# Reading a Nanobody Interface, One Change at a Time

The target is amine oxidase from Actinomycetes, possibly a single domain of it.

Target sequence: MKTTVEWISVDERLPHDGAAVCAAVTGRYPPDEYDPEPGEGLEFWLVLPMYFRTVHPVEETGEIVENCFVDPDYVVRLPFGGESDETVTHWTALPCLPGTDVHQILGEGVRPALHAVRS

Starting nanobody: QVQLVESGGGLVQAGGSLRLSCAASGRTFIIKVMGWFRQAQGKEREFVATINVKGGKTYYTNSVKGRFTISRDDATNTVYLQMNSLKPEDTAIYYCAAFAPPYEDDYDPLNYKLYWGQGTQVTVSS

Predicted structure:
């Protein structure tokens, strides 16, 4: 079964705080430093899983980054037009865990939830 | 699990000074960053200053750099905001905030929980 998704522009609206999303990310890879005639690096536009935070504290510095997308490796990307090397142009919600309305189950709830969806 | 209580707000003339305090209680050992936000009438809440617990590093919004100083007393789990050279634009409700993971050994910044105090009013008259 196919599911239709609609991409939402960051210019139209941002996700809610804590939202898990597929983010359309644009940026440019650094040029190959061993290339004898290096140009600018390759531009890209690709999809990454990310989370949206209205307030994102950087533990090591105390810095507060507002209205940003954060990936699982803690790379922070601003909405397109923001001052970050790579930016997010569009987003769409990540699907929830099968048979649930959540993106995460932790601890003792995992085994019962897995059994429920396989029965 | 963390309670925050602000004090020190009040009315002051432009150019004056105030010192805000925020005492944390409860499970304070999970707090990683503490700080201050403010909300003026009709505006969104905005970041003012933070201090990380481990290293004591501070971070300020541009409009308060050089005028406001955040500090923390480890022994009492209290954060202070010294506000000098106050301007009418600084008028707002000031909220203490603490940032902590939901579990003691969870270092994922995506899981940080925000704890807020009740707020204290600062009014700067011209």
């Amino acid at each position: 079964m196919k599911t239709t998704v609609e991409w939402i522009s960051v210019d139209e609206r941002l996700p809610h705080d804590g939202a898990a999303v597929c983010a359309a990310v644009t940026g440019r890879y650094p040029p190959d430093e061993y290339d004898p005639e290096p140009g600018e690096g390759l531009e890209f536009w690709l999809v990454l899983p990310m989370y949206f935070r209205t307030v994102h504290p950087v533990e090591e510095t105390g810095e507060i980054v507002e209205n940003c997308f954060v990936d699982p490796d803690y790379v922070v990307r601003l909405p397109f037009g923001g001052e970050s090397d790579e930016t997010v142009t569009h987003w769409t919600a990540l699907p929830c865990l099968p048979g649930t309305d959540v993106h995460q189950i932790l601890g003792e709830g995992v085994r019962p939830a897995l059994h429920a969806v396989r029965s | 699990q963390v309670q925050l209580v602000e004090s020190g707000g009040g009315l002051v003339q432009a150019g004056g000074s105030l010192r805000l305090s925020c005492a944390a209680s409860g499970r304070t050992f999970i707090i990683k960053v503490m700080g201050w936000f403010r909300q003026a009438q009709g505006k969104e809440r905005e970041f003012v200053a933070t201090i990380n617990v481990k290293g004591g590093k501070t971070y300020y919004t541009n409009s308060v750099k050089g005028r406001f100083t955040i500090s923390r007393d480890d022994a009492t789990n209290t954060v202070y905001l010294q506000m000098n050279s106050l301007k009418p634009e600084d008028t707002a409700i000031y909220y203490c905030a603490a940032f902590a993971p939901p579990y003691e050994d969870d270092y994922d910044p995506l899981n940080y929980k925000l704890y807020w105090g009740q707020g204290t009013q600062v009014t700067v008259s011209s």

Every structure and every binding effect described here was predicted by computer, not measured in a lab.

## CDR2 and the long CDR3 loop

The first mutant, Y59->D/D108->W, was expected to be a weaker binder than the starting design, which therefore stayed the current lead. Counting sequentially along the chain, Y59 sits in CDR2 and D108 in CDR3. One change swapped a large aromatic side chain for a small, negatively charged one, and the other did roughly the reverse. Neither the start nor the mutant had a modelled pose reliable enough to read contacts from, so the structures don't explain the drop or say which change caused it.

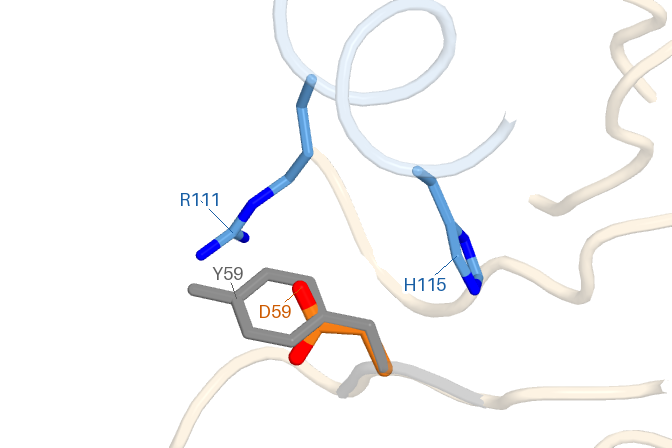
Close-up of Y59->D, with the old side chain in gray, the new one in orange, and the target's R111 and H115 in blue. Throughout, dashed lines are the polar contacts of just the one model drawn; some don't hold up in repeat predictions, and the text doesn't count them.

Next came N52->H/T58->H/F99->V, which was also predicted to diminish binding, so the start remained the current lead. The first two changes put bulkier, ring-bearing histidines into CDR2. The third trimmed an aromatic side chain in CDR3 down to a small greasy one. Again there was no trustworthy pose on either side of the comparison, and the three effects can't be separated.

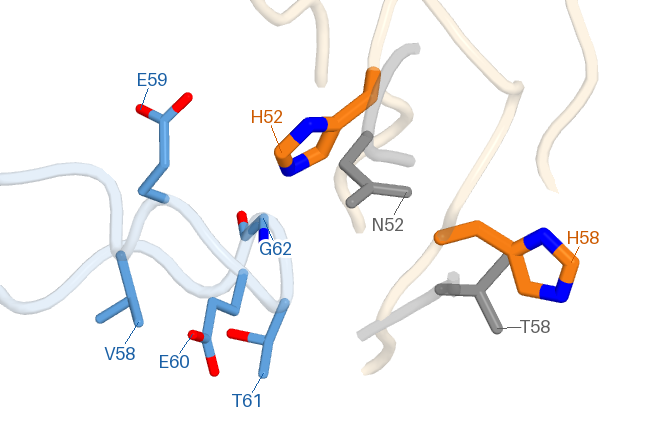
Close-up of N52->H and T58->H near the target's V58, E59, E60, T61 and G62.

The mutant N52->T/P109->E/Y112->L was predicted to bind about as well as the start, and it was not carried forward. It combined a modest polar swap in CDR2 with two sharper ones in CDR3: a proline became negatively charged, and a tyrosine became a leucine. With no dependable contacts to compare, it remains open whether these changes did little or offset one another.

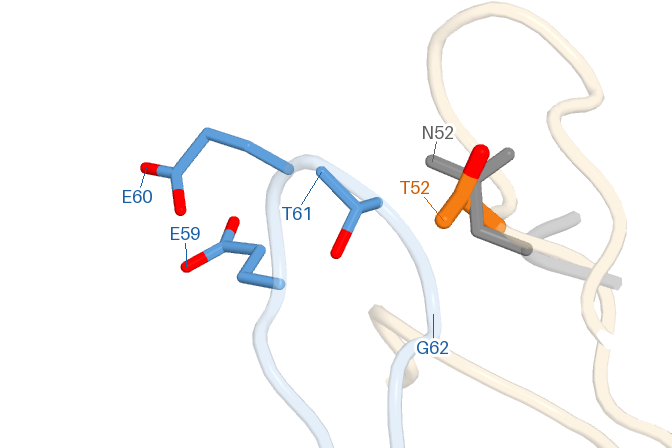
Close-up of N52->T near the target's E59, E60, T61 and G62.

## Position 52 in CDR2

A single change, N52->S, was predicted to boost binding, and this mutant became the current lead. The start offered no reliable contacts for N52. In the new model, S52 lay lightly against the target's E59, E60, T61 and G62. Serine is shorter than asparagine but still polar, so it may simply fit more easily beside this stretch. Because nothing else changed, the predicted gain belongs to this position.

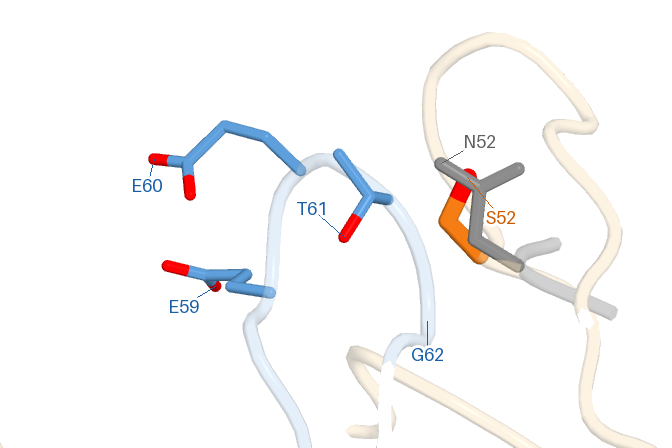
Close-up of N52->S near the target's E59, E60, T61 and G62.

## CDR3 beside Y51 and R53

D108->L/Y112->E was expected to be a weaker binder, so the S52 design stayed the current lead. In that lead, D108 had no lasting contact with the target, while the backbone of Y112 hydrogen-bonded to the target's R53. The mutant had no reliable pose, so the fate of that bond is unknown. Nor can the loss be assigned to the greasy leucine or to the charged glutamate.

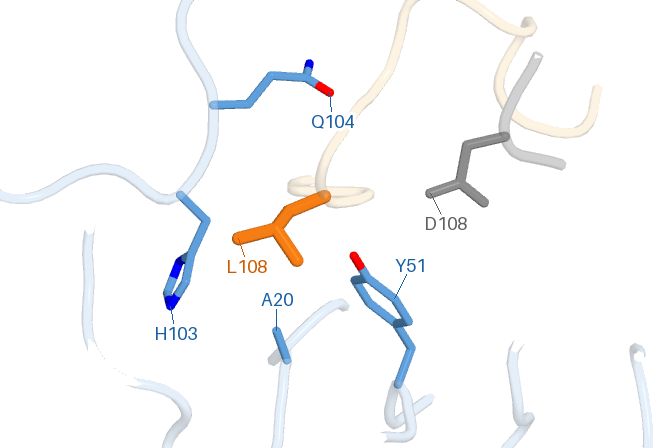
Close-up of D108->L near the target's A20, Y51, H103 and Q104.

The triple mutant Y59->F/L110->F/Y112->D was predicted to boost binding and became the current lead. In CDR2, F59 still rested on the target's G62 and E63 but no longer reached I64. In CDR3, L110 had touched the target's Y51 and V70 and formed a backbone hydrogen bond to R53. F110 lost that bond and settled against Y51 and P72. D112 kept the backbone bond to R53 that Y112 had made, and the unchanged F99 gained contact with H56. The broader aromatic surface at 110 may suit Y51 and P72, but the three changes arrived together and none can claim the gain alone.

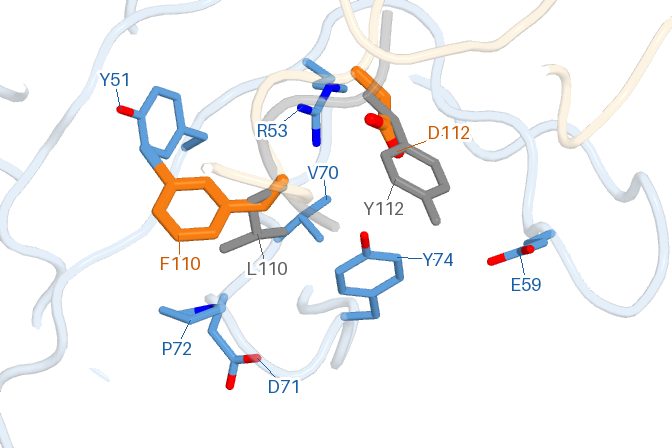
Close-up of L110->F and Y112->D near the target's Y51, R53, E59, V70, D71, P72 and Y74.

With D108->N alone, predicted binding was about the same, and the current lead did not change. D108 had hydrogen-bonded to the target's Y51, whereas N108 hydrogen-bonded to Q104 instead. Asparagine is similar in size to aspartate but uncharged, so trading one polar contact for another probably left the balance nearly even.

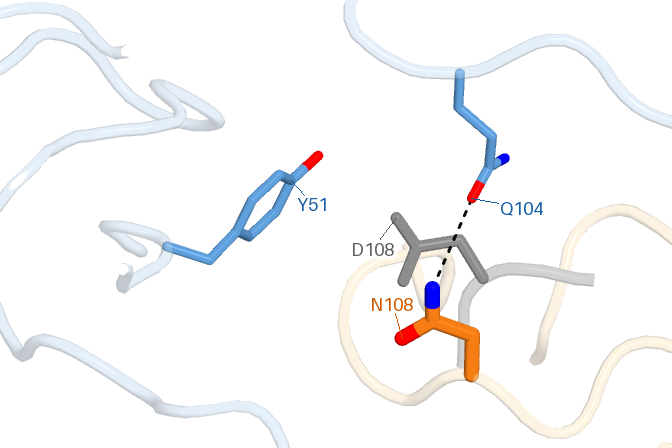
Close-up of D108->N near the target's Y51 and Q104.

## From the E59–T61 edge to Y51

S52->T/T58->F/F110->R was predicted to diminish binding, and the current lead stayed in place. S52 had hydrogen-bonded through its side chain to the backbone of the target's E59; T52 lost that bond and leaned on T61. T58 had lightly touched T61, but F58 made no lasting contact. At 110, phenylalanine had rested on Y51 and P72. Arginine kept Y51, left P72, and added hydrogen bonds to Y51, Q104 and the backbone of H103. Elsewhere, P109 gained contact with Y51 and a backbone bond to R53, while K57 lost T61 and F99 lost H56. The new polar contacts at 110 apparently didn't make up for what went missing, though the model can't say which change cost most.

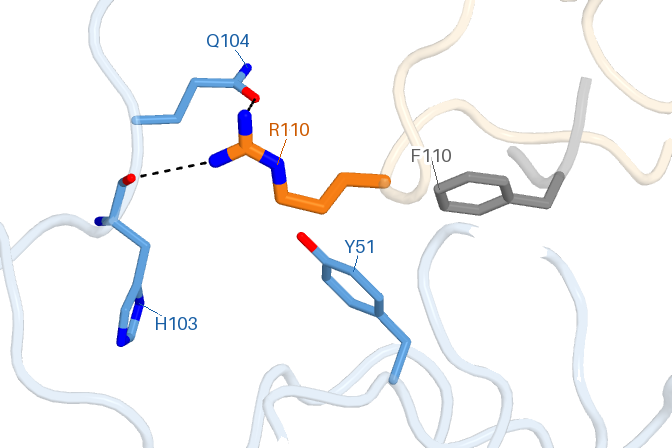
Close-up of F110->R near the target's Y51, H103 and Q104.

## CDR3 around R53, P57 and Y51

On its own, D112->L was predicted to diminish binding by a large margin, and it was not carried forward. D112 had made a backbone hydrogen bond to the target's R53, and the mutant had no dependable pose. The change removed a negative charge near a positively charged arginine, which may be part of the reason. That can't be the whole story, since Y112->E had also placed a negative charge here, in a mutant predicted to be weaker.

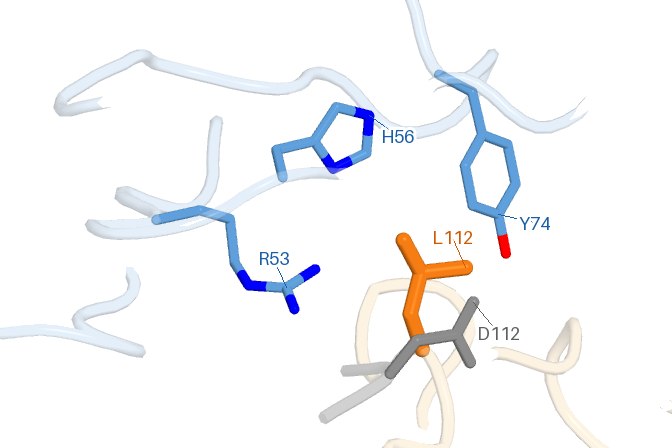
Close-up of D112->L near the target's R53, H56 and Y74.

F99->R/Y107->F was expected to be a far weaker binder, leaving the current lead as it was. F99 had rested on the target's H56 and P57, and Y107 had lightly touched Q104 and L106. No reliable contacts could be read in the mutant. Replacing a greasy aromatic with a charged arginine beside P57 is a plausible cause, but the change at 107 came along with it.

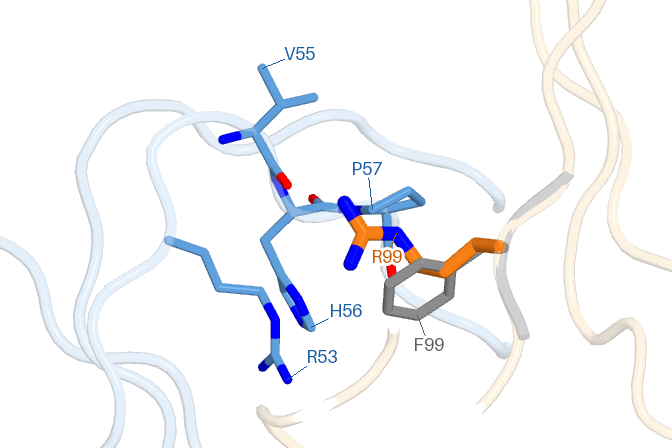
Close-up of F99->R near the target's R53, V55, H56 and P57.

The mutant D108->L/F110->D was likewise predicted to bind far more weakly, and the current lead held. Before the changes, D108 hydrogen-bonded to the target's Y51, and F110 rested on Y51 and P72. Afterward, neither position could be placed with confidence. A small charged side chain is a poor stand-in for an aromatic one against Y51 and P72, which may account for much of the loss, though the pair can't be untangled.

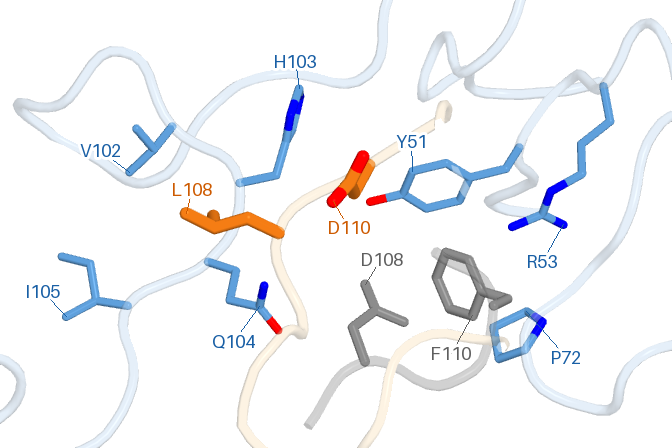
Close-up of F110->D and D108->L near the target's Y51, R53, P72, V102, H103, Q104 and I105.

## CDR2 at I64 and CDR3 at V102–L106

F59->Y/Y107->T was predicted to boost binding, and it became the current lead. Y59, restored to CDR2, touched the target's G62, E63 and I64, one residue more than F59 had reached. T107 gave up light contacts with Q104 and L106 and rested on V102 instead. N111 gained a hydrogen bond to R53, while F110 lost its contact with Y51. The wider reach of Y59 may have helped, but the change at 107 could matter just as much.

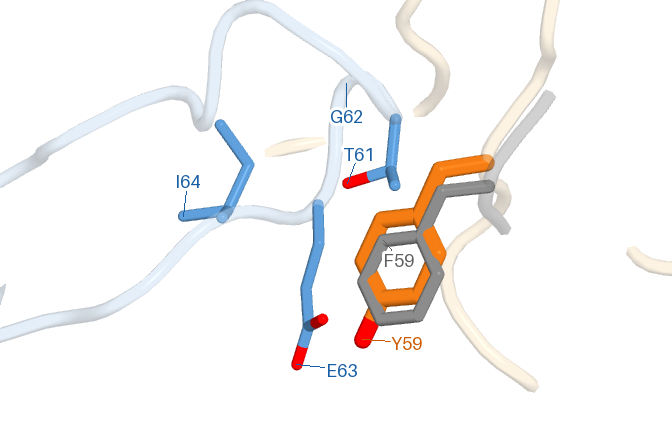
Close-up of F59->Y near the target's T61, G62, E63 and I64.

E104->D/F110->A was expected to be a far weaker binder, and the current lead stayed. E104 had no lasting contact with the target, while F110 rested on Q104. The mutant gave no reliable pose. Cutting phenylalanine back to alanine strips away most of its greasy surface, a likely contributor, although this pair alone can't prove it.

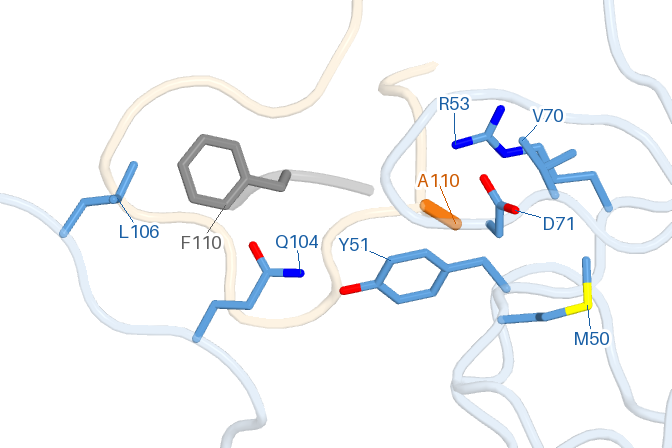
Close-up of F110->A near the target's M50, Y51, R53, V70, D71, Q104 and L106.

F110->A by itself was also predicted to diminish binding, so it was not carried forward. A110 touched the target's Y51 rather than Q104. Its neighbor P109 gained a backbone bond to R53 and contacts with P72 and Y74 but left Q104. T107 lost V102, and D108 lost Y51. The small alanine probably couldn't replace the surface that phenylalanine provided, and here the predicted loss does belong to position 110.

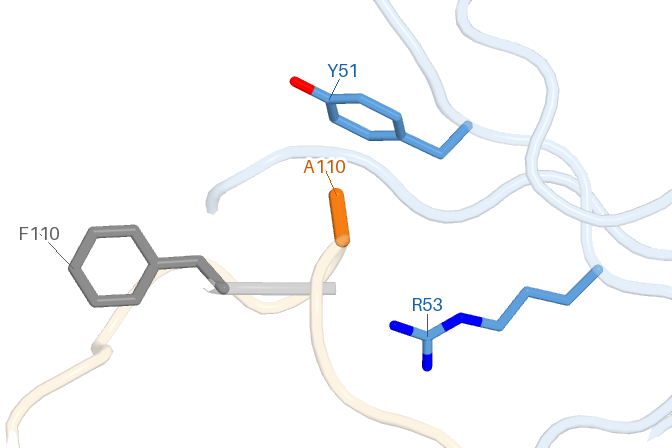
Close-up of F110->A near the target's Y51 and R53.

E104->D/D108->L was predicted to boost binding and became the current lead. Neither E104 nor D104 had a lasting contact. D108 had touched the target's Y51 and hydrogen-bonded to H103; L108 rested on both residues and made a backbone bond to Y51. Nearby, D105 gained a backbone bond to Q104 and contact with L106, and D106 gained V102. In exchange, T107 lost V102, P109 lost Q104, and N111 lost a bond to the backbone of G18. Greasy contact between L108 and Y51 may have helped. Still, D108->L had twice appeared in weaker mutants with other partners, so its value seems to depend on the surrounding loop.

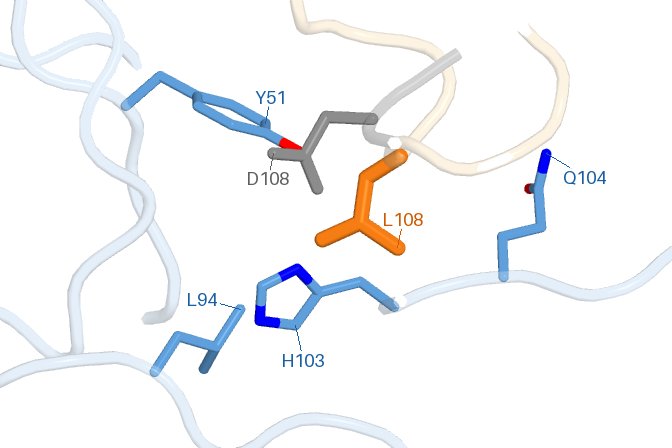
Close-up of D108->L near the target's Y51, L94, H103 and Q104.

## Positions 99, 110 and 112 on the target's strands

F110->L/D112->L was predicted to diminish binding by a large margin, and the current lead stood. In that lead, F110 touched the target's M50, Y51, V70, D71, P72 and Y74, while D112 bonded through its backbone to R53 and rested on Y74. The mutant's pose was unreliable. Leucine is greasy but lacks an aromatic ring, which may matter at 110. The change at 112 had already looked costly alone, so the blame can't be divided.

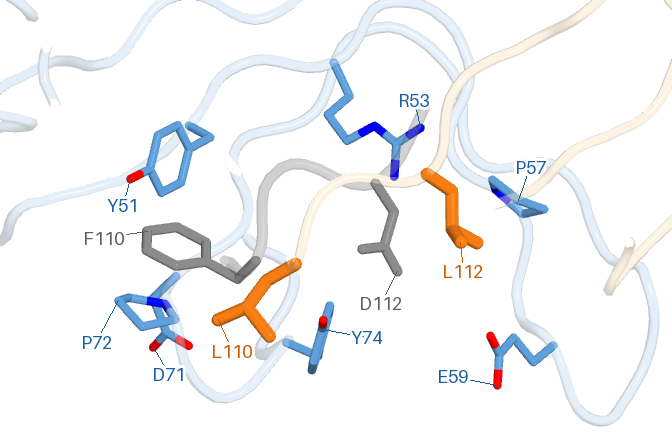
Close-up of F110->L and D112->L near the target's Y51, R53, P57, E59, D71, P72 and Y74.

F99->A/F110->L was expected to be a far weaker binder as well, and it was not carried forward. F99 had rested on the target's H56 and P57, and F110 on the same six residues as before. No dependable contacts remained to read. Both changes removed an aromatic ring, a reasonable explanation for the loss, but one that doesn't separate the two positions.

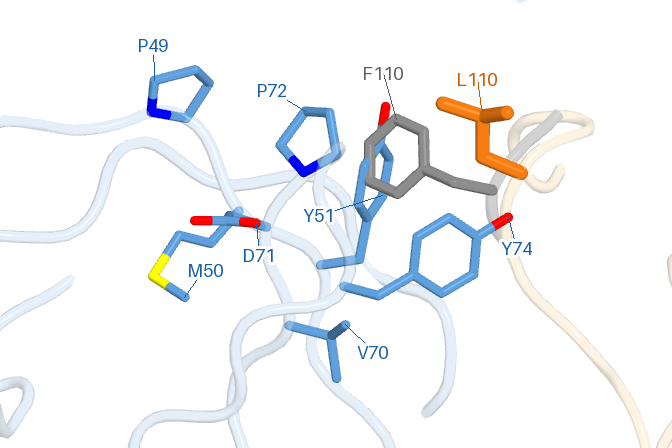
Close-up of F110->L near the target's P49, M50, Y51, V70, D71, P72 and Y74.

## The overall best design

The best design overall was the E104->D/D108->L mutant. It differs from the start at six positions, carrying S52, D104, T107, L108, F110 and D112, and is expected to be a far stronger binder than the start. Its modelled interface deserves only moderate confidence.

Best design: QVQLVESGGGLVQAGGSLRLSCAASGRTFIIKVMGWFRQAQGKEREFVATISVKGGKTYYTNSVKGRFTISRDDATNTVYLQMNSLKPEDTAIYYCAAFAPPYDDDTLPFNDKLYWGQGTQVTVSS

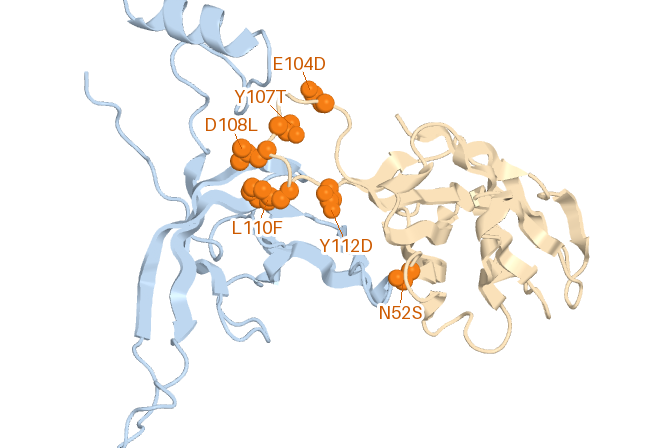
The whole final complex, with the target in pale blue, the binder in pale orange, and the side chains that differ from the start as orange spheres.

## What this target wants from a binder

The predictions favor a large aromatic side chain at binder position 110, facing the target's M50, Y51, V70, P72 and Y74. Alanine was predicted to be weaker there on its own, and arginine, aspartate and leucine all appeared in weaker mutants alongside other changes. Phenylalanine also looks preferable at 99, against H56 and P57. Valine, arginine and alanine each featured in weaker mutants, though never alone.

At 112, the predictions favor aspartate, whose backbone bonds to R53, and leucine is best avoided. In CDR2, a small polar serine suits position 52, where its side chain can bond to the backbone of E59. Position 59 seems to want an aromatic: tyrosine and phenylalanine both appeared in improved mutants, while aspartate appeared in a weaker one.

Position 108 is more conditional. Leucine sits well against Y51 and H103 in the best design, yet it failed to help in two other settings. The benefits of T107 and D104 remain unproven, since each arrived with another change.